# Reading a minibinder's interface with DsrC

The starting design is a 74-residue minibinder that rests two helices against the bacterial sulfur relay protein DsrC.

Target sequence: MQKVIAGYTVDVTQEGYLVNQSQWNKDIASEIAKELGIEDLTPGHWKVIEFLQKDFAETGKIPTIRRVNKVGNIGTQELYALFPEGPLLKATKIGGLSKPVSCV

Starting binder sequence: SLMKSMFNDFEQFLNEDLANLGDDPAQTRRQFLEFADFMKEQYQKHKSQLSPAQKRRYERLVRKGDRLERRLQQ

Structure prediction before any mutation:
């Protein structure tokens, strides 16, 4: 479906994930973050988002919290402080990454 | 909710380490203890708001974490 985010017309799933990752930009990320209850993206937020984007580009998968700890060197308490209530779901949505597809 | 999400994440964390302890047991132990201590703190803060089923899930996760800790001592 189409939606206007930060003044850009983008394609999203019913759950609000970007379908076309090339449509992502930082203004879109900031607006999605506000919808999720994160008013401002701080440098700490960007560190997590950029790690997820880089790791996804290399692996084709959304990392687990364990991988974020191990490879990203980002602690679990820090993740929950930055992205309350489901930190990886929020951070992947803000980062314009596809929701992981489980077995249908 | 915060506690449901945290229980899911902690369970996934434990499952990954129980399947493969990796090369660095000291790092694994530090990261496990950080998450376990954080989960315990949040559990104590929210305990009066949790259902009996959620309290039982917490207790099961604590026991599962004890399994990982025992394996890290081998």
């Amino acid at each position: 479906m189409q939606k206007v985010i930060a003044g850009y017309t983008v394609d999203v799933t019913q759950e609000g994930y970007l379908v076309n990752q090339s449509q992502w930009n930082k203004d879109i990320a900031s607006e999605i973050a506000k919808e999720l209850g994160i008013e401002d993206l701080t440098p700490g937020h960007w560190k997590v988002i950029e790690f997820l984007q880089k790791d996804f580009a290399e692996t084709g998968k959304i990392p687990t919290i364990r991988r974020v700890n191990k490879v990203g060197n980002i602690g679990t308490q820090e993740l929950y402080a930055l992205f309350p209530e489901g930190p990886l779901l929020k951070a992947t949505k803000i980062g314009g990454l596809s929701k992981p597809v489980s077995c249908v | 909710s915060l506690m449901k999400s945290m229980f899911n994440d902690f369970e996934q964390f434990l499952n990954e380490d129980l399947a493969n302890l990796g090369d660095d047991p000291a790092q694994t132990r530090r990261q496990f203890l950080e998450f376990a201590d954080f989960m315990k703190e949040q559990y104590q803060k929210h305990k009066s708001q949790l259902s009996p089923a959620q309290k039982r899930r917490y207790e099961r996760l604590v026991r599962k974490g004890d399994r990982l800790e025992r394996r890290l001592q081998q």

On the binder's first helix, Leu2 and Met6 lie against target Tyr80, while Asp9 hydrogen-bonds to that tyrosine and touches target Ile65. Farther along, Gln12, Phe13, Glu16 and Asp17 gather around target Thr64 and Arg66. From the second helix, Thr28 and Gln31 reach target Arg66, Gln31 also meets target Asn69, and Glu34, Phe35 and Phe38 cover target Thr76, Gln77 and Tyr80.

All structures and binding outcomes here are computational estimates, and none has been measured.

## Glu34His and Phe35His

What happens when two neighbours on the binder's second helix become histidine? The pair is predicted to be severely damaging. Glu34 hydrogen-bonds to the backbone of target Thr76 and Gln77, and Phe35 leans on Thr76. The variant cannot be placed reliably on DsrC, so its contacts are unknown, and neither edit can be blamed alone. The start remains the running best.

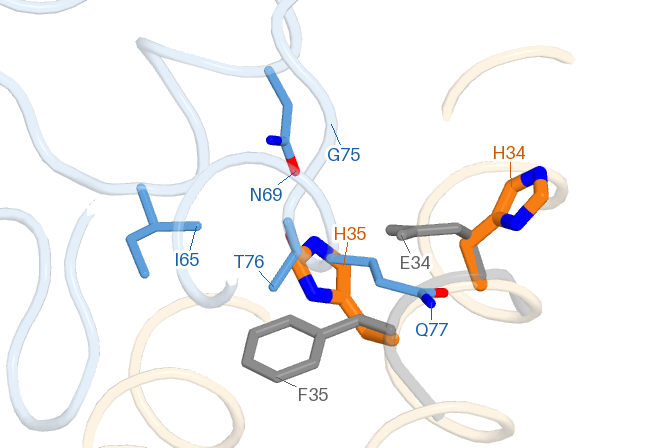
Glu34His and Phe35His laid onto the earlier pose near target Ile65, Asn69, Gly75, Thr76 and Gln77, with old side chains gray, new ones orange and target residues blue. Throughout, dashed lines are the polar contacts of just the one model drawn; only those that persist from model to model count as bonds in the text.

## Phe13Trp

How does a larger ring fare at binder position 13? It is predicted to be beneficial, and this variant becomes the running best. Phenylalanine touches only target Arg66, whereas tryptophan also reaches Ile65, hydrogen-bonds to Asn69 and makes a backbone hydrogen bond with Arg66. The indole's broad face and NH donor plausibly outweigh the accompanying loss of binder Asp17's salt bridge to Arg66.

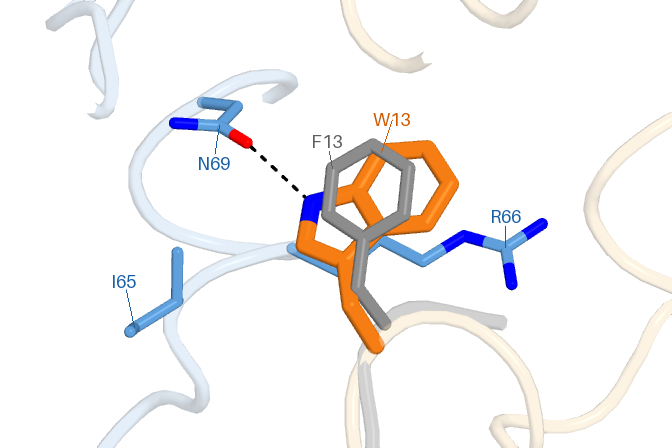
Phe13Trp beside target Ile65, Arg66 and Asn69.

## Leu14Asp

Can aspartate stand in for binder Leu14? The prediction is strongly deleterious, and the edit is dropped. Leucine only grazes target Arg66, and aspartate makes no lasting contact, yet distant binder Glu34 loses its hold on target Gly75 and Thr76. Aspartate, charged and poorly suited to helices, may disturb the binder's own structure.

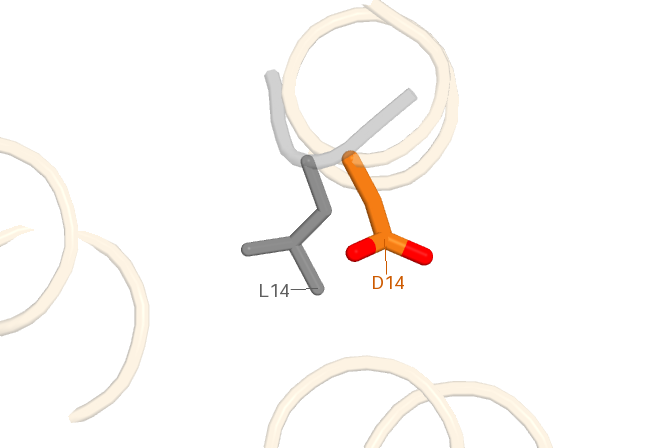
Leu14Asp, with no target residue near enough to be drawn.

## Leu21Glu

What does a negative charge do in the binder's loop? Leu21Glu is predicted to be neutral, leaving the running best unchanged. Leucine rests against target Arg66, while glutamate finds no steady partner despite its complementary charge. The leucine contact appears dispensable.

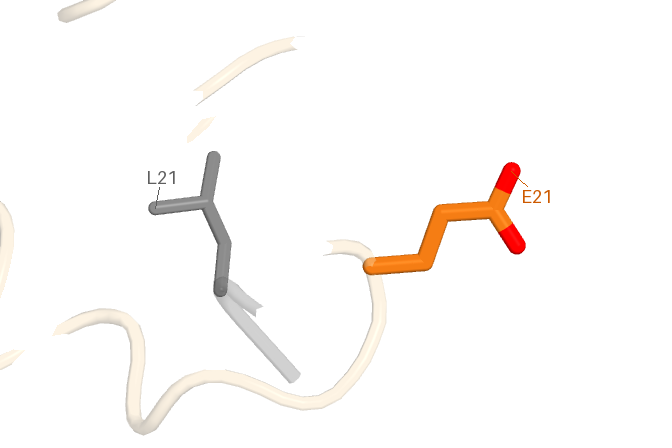
Leu21Glu, with the old binder laid onto the new pose and no target residue close enough to show.

## Leu21Glu and Phe35Lys

What if the same loop edit comes with lysine at binder position 35? This variant is predicted to be highly damaging and is set aside. Glu21 again has no stable contact, while Lys35 still touches target Thr76 and adds a hydrogen bond to it. Since Leu21Glu alone is tolerated, lysine is the likely cause. A hydrogen bond may be poor compensation for putting a charge where a nonpolar ring fits.

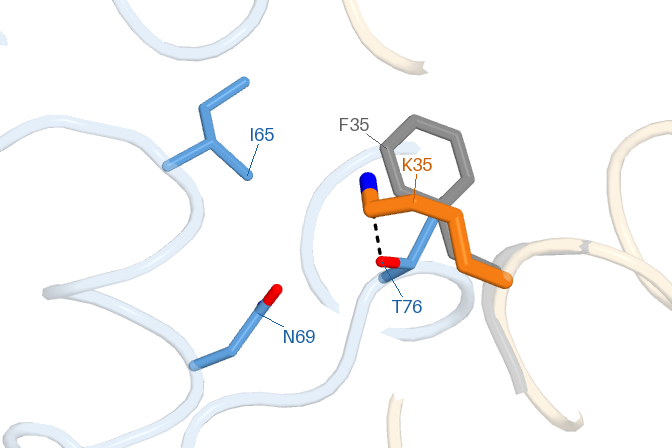
Phe35Lys with target Ile65, Asn69 and Thr76.

## Leu14His and Leu21Gln

Can both of these binder leucines turn polar? The combination is predicted to be tolerated, though it does not replace the running best. Neither new residue keeps its leucine's contact with target Arg66. Binder Trp13 and Glu16 lose backbone hydrogen bonds with that arginine, while Asp17 regains its salt bridge, perhaps balancing the loss. Position 14 evidently does not require leucine.

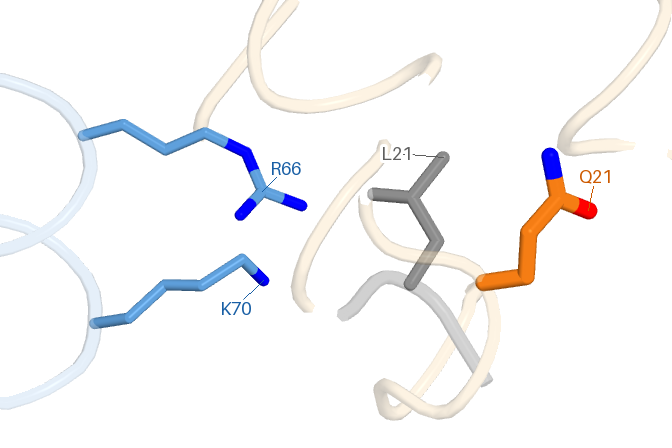
Leu21Gln near target Arg66 and Lys70.

## Trp13Met

How does flexible methionine compare with binder Trp13? It is predicted to be markedly deleterious, so tryptophan stays. Methionine still lies against target Arg66 but gives up the backbone hydrogen bond there, the Ile65 contact and the bond to Asn69. This supports the inference that the site favors a broad ring with a hydrogen-bond donor.

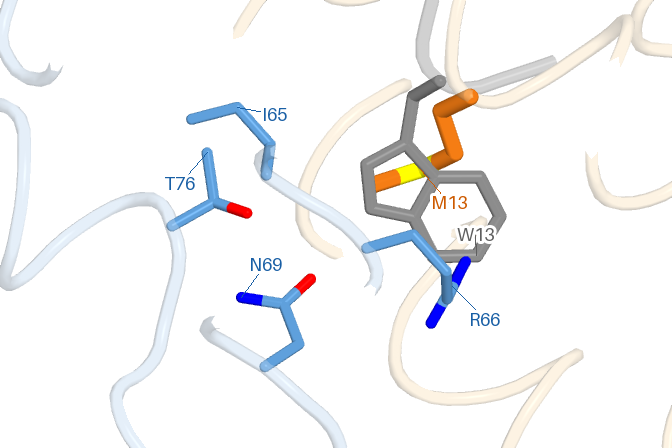
Trp13Met among target Ile65, Arg66, Asn69 and Thr76.

## Asp9Phe

What follows when binder Asp9 becomes aromatic? A severely damaging effect is predicted, and aspartate is retained. Asp9 fits against target Ile65 and hydrogen-bonds to Tyr80. Phenylalanine is bulkier and cannot make that side-chain bond, but the variant yields no trustworthy pose to show which difference matters.

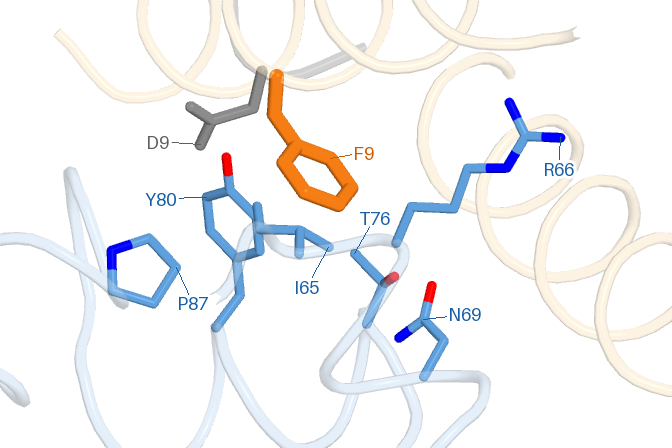
Asp9Phe laid onto the earlier pose, with target Ile65, Arg66, Asn69, Thr76, Tyr80 and Pro87.

## Leu2Glu

Does an acid near the binder's N-terminus matter? Leu2Glu is predicted to be neutral and is not carried forward. In the running best, leucine touches target Tyr80 and Glu85. Glutamate keeps only the Glu85 contact, bringing like charges together. Solvent around the helix end may soften that repulsion.

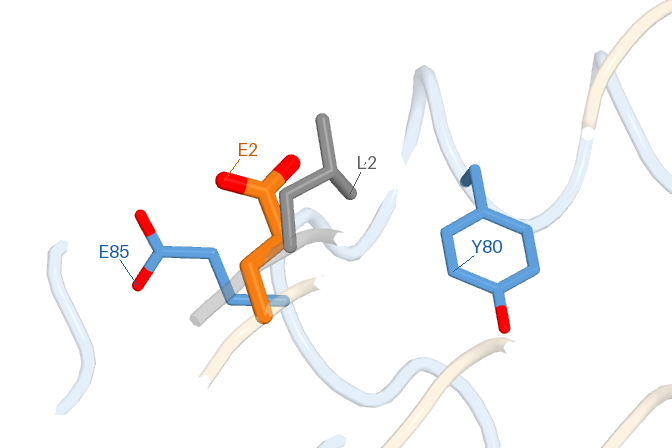
Leu2Glu next to target Tyr80 and Glu85.

## Met6Ile

What does a branched side chain do at binder position 6? Isoleucine is predicted to be advantageous and joins Trp13 in the running best. It keeps methionine's contact with target Tyr80 and adds a backbone hydrogen bond. Neighbouring binder Ser5 gains hydrogen bonds to Tyr80 and touches target Glu85, suggesting that the shorter side chain lets the helix settle more snugly.

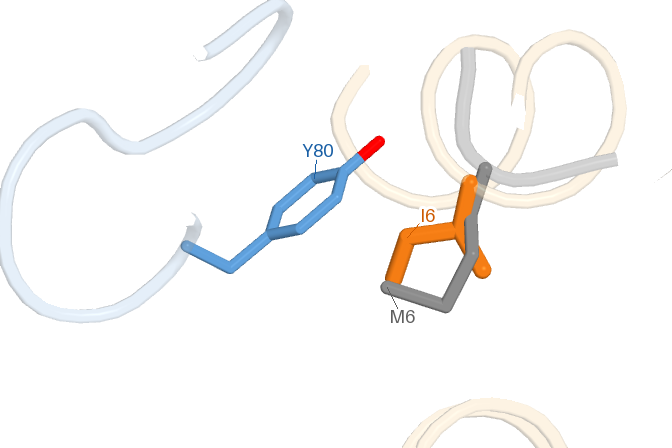
Met6Ile against target Tyr80.

## Leu33Gln and Phe38Trp

How does the binder's second helix take an amide and a larger ring together? The variant is predicted to be deleterious, and neither edit is kept. Position 33 has no steady target contact either way. Trp38 adds target Thr76 to phenylalanine's Gln77 and Tyr80 contacts, while binder Glu34 loses target Gly75 and Thr76. The ring may crowd Glu34, or Gln33 may weaken the fold; this variant cannot separate the two.

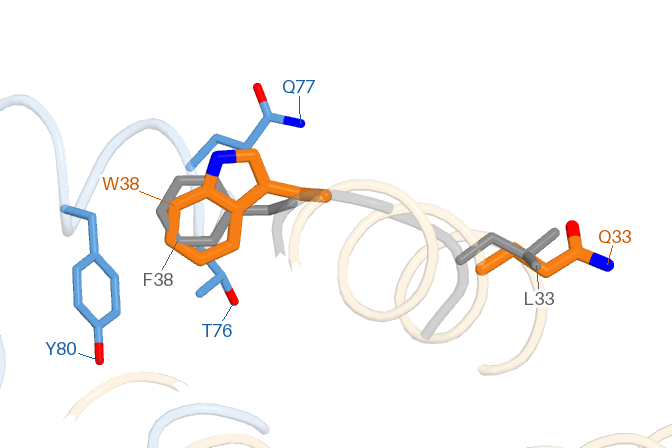
Phe38Trp and Leu33Gln, with target Thr76, Gln77 and Tyr80.

## Glu16Asn

Can a shorter, uncharged residue replace binder Glu16? The edit is predicted to be damaging, so glutamate remains. Glu16 nestles against target Thr64 and Arg66 with hydrogen bonds to both, whereas asparagine only brushes them. Reach probably matters, and so may negative charge beside the arginine.

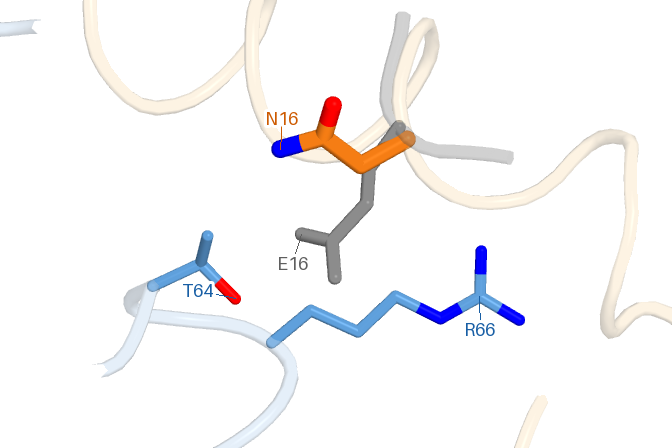
Glu16Asn beside target Thr64 and Arg66.

## Gln12Leu and Asp24Gln

What comes of a leucine on the binder's first helix and an amide in its loop? The predicted effect is neutral, and the running best stands. Position 12 trades a faint contact with target Thr64 for one with Ser102, and position 24 has no regular partner before or after. Both seem peripheral.

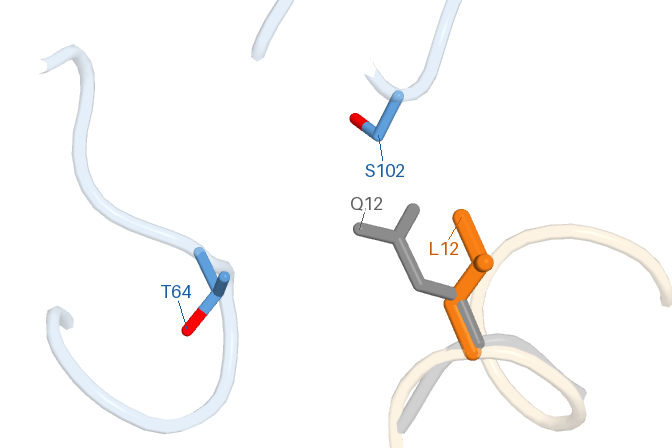
Gln12Leu near target Thr64 and Ser102.

## Leu2Asn

How does asparagine fare at binder position 2? It is predicted to be deleterious, and leucine stays. Asparagine keeps target Glu85 but loses Tyr80, and binder Ile6 loses its backbone hydrogen bond with that tyrosine. The tolerated glutamate also loses Tyr80, so the cost may lie in disturbing Ile6, which that earlier variant lacks.

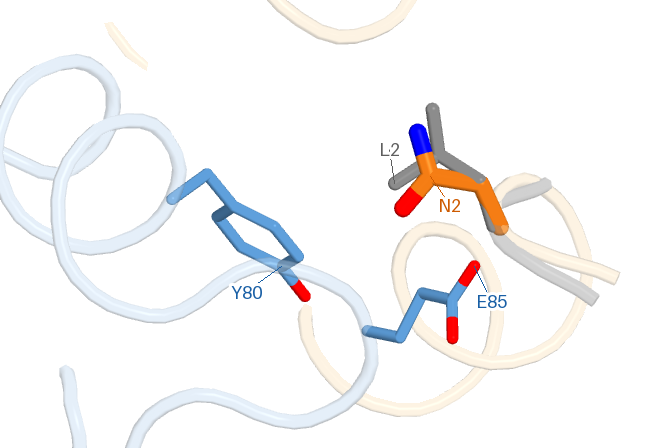
Leu2Asn with target Tyr80 and Glu85.

## Gln27Asp

What does an acid at binder position 27 change? It is predicted to be tolerated, without displacing the running best. Glutamine skims target Lys70, and the shorter aspartate makes no persistent contact. An opposite charge nearby does not guarantee a salt bridge.

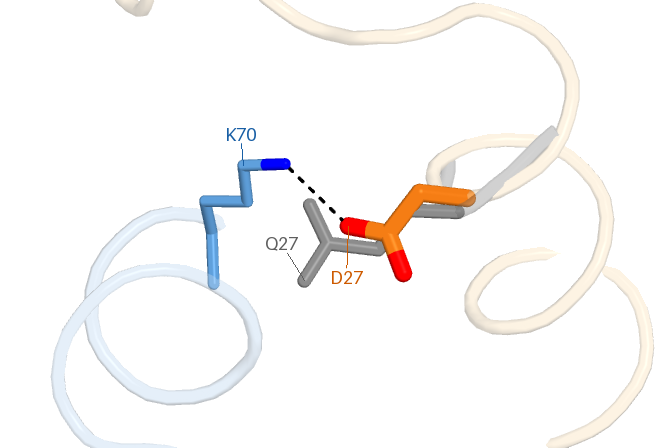
Gln27Asp near target Lys70.

## Ser5Met

What if binder Ser5 becomes long and nonpolar? Methionine is predicted to be damaging and is left behind. Serine hydrogen-bonds to target Tyr80 and the backbone of Gly86. Methionine lies against Glu85 and Gly86 without those bonds, and binder Ile6 also loses its bond to Tyr80. A small hydroxyl group seems to suit this spot better than bulk.

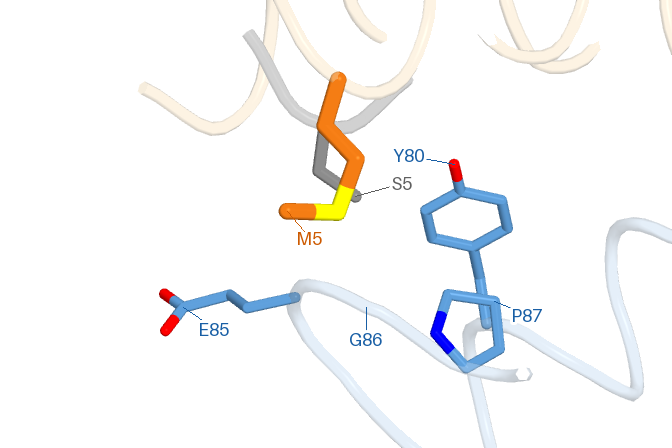
Ser5Met among target Tyr80, Glu85, Gly86 and Pro87.

## Leu14Val and Asp17Ser

How do two smaller side chains affect the binder's first helix? Together they are predicted to be beneficial, and both enter the running best. Position 14 has no steady target contact before or after, while Ser17 hydrogen-bonds to target Arg66, which Asp17 only grazes. Binder Asp23 gains a salt bridge to Arg66 and Gln27 a hydrogen bond to target Lys70, as Leu21 and Glu34 lose contacts. The loop region may sit more favorably, but neither edit earns the credit alone.

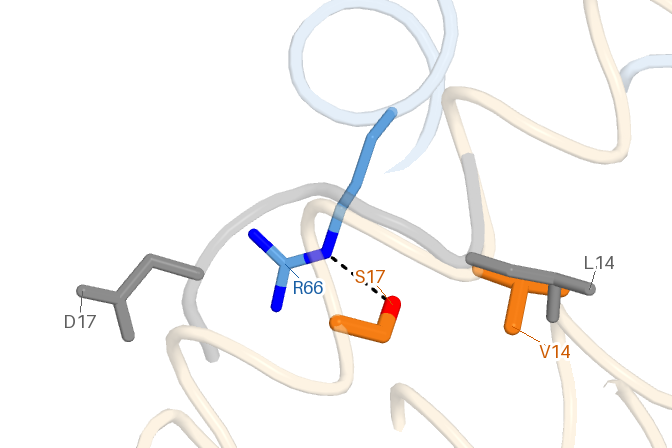
Asp17Ser and Leu14Val with target Arg66, the old binder laid onto the new pose.

## Ser17Ala and Glu34Ala

What happens when binder Ser17 and Glu34 are trimmed to alanine? The pair is predicted to be neutral and is not adopted. Ala17 touches target Arg66 without serine's hydrogen bond, while binder Thr28 gains one, possibly compensating. Glu34 by now only skims target Gly75, Thr76 and Gln77, so alanine probably has little to lose.

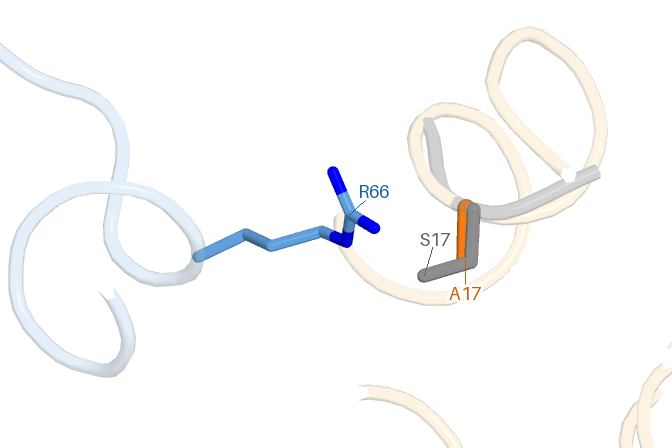
Ser17Ala beside target Arg66.

## Gln31Tyr

Can tyrosine take the place of binder Gln31? The edit is predicted to be strongly deleterious, so glutamine is kept. Gln31 rests on target Asn69 and hydrogen-bonds to its backbone. Tyrosine instead meets target Val101, with the binder in a different pose, which suggests that the ring does not fit the original arrangement.

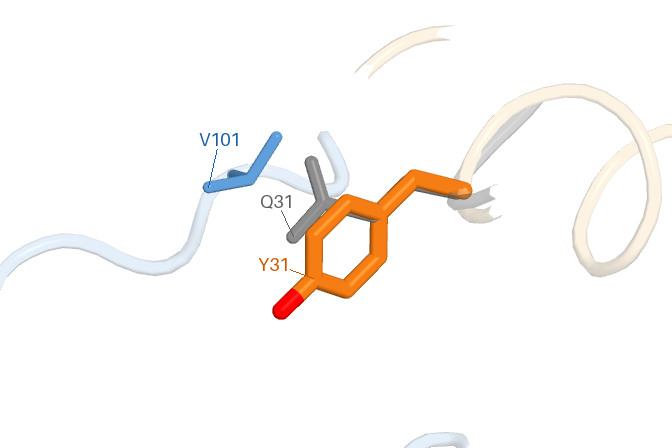
Gln31Tyr with target Val101, the old binder laid onto the new pose.

## What DsrC wants from a binder

The best design overall carries Met6Ile, Phe13Trp, Leu14Val and Asp17Ser. Together these edits are predicted to be highly advantageous over the start, and the interface is modelled with confidence.

Final binder sequence: SLMKSIFNDFEQWVNESLANLGDDPAQTRRQFLEFADFMKEQYQKHKSQLSPAQKRRYERLVRKGDRLERRLQQ

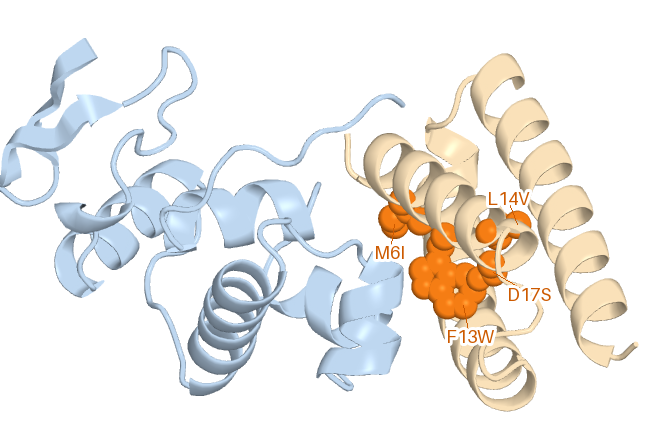
The whole final complex, with the target pale blue, the binder pale orange and side chains that differ from the start as orange spheres.

Around target Tyr80, the predictions favor a small hydrogen-bonding residue at binder position 5, branched isoleucine at 6 and aspartate at 9, with Leu2 and Phe38 alongside. Around target Thr64, Ile65, Arg66 and Asn69, they favor tryptophan at binder position 13, glutamate's reach at 16 and glutamine at 31. Small residues suit position 17, and nonpolar Phe35 suits target Thr76. Binder positions 12, 21, 24 and 27 appear more forgiving, as does 34 in the final design.

The predictions argue against aromatic bulk at binder positions 9 and 31, methionine at 5 or 13, asparagine at 2 or 16, and probably lysine at 35. They also disfavor aspartate at 14, a reminder that a residue with almost no target contact can still matter.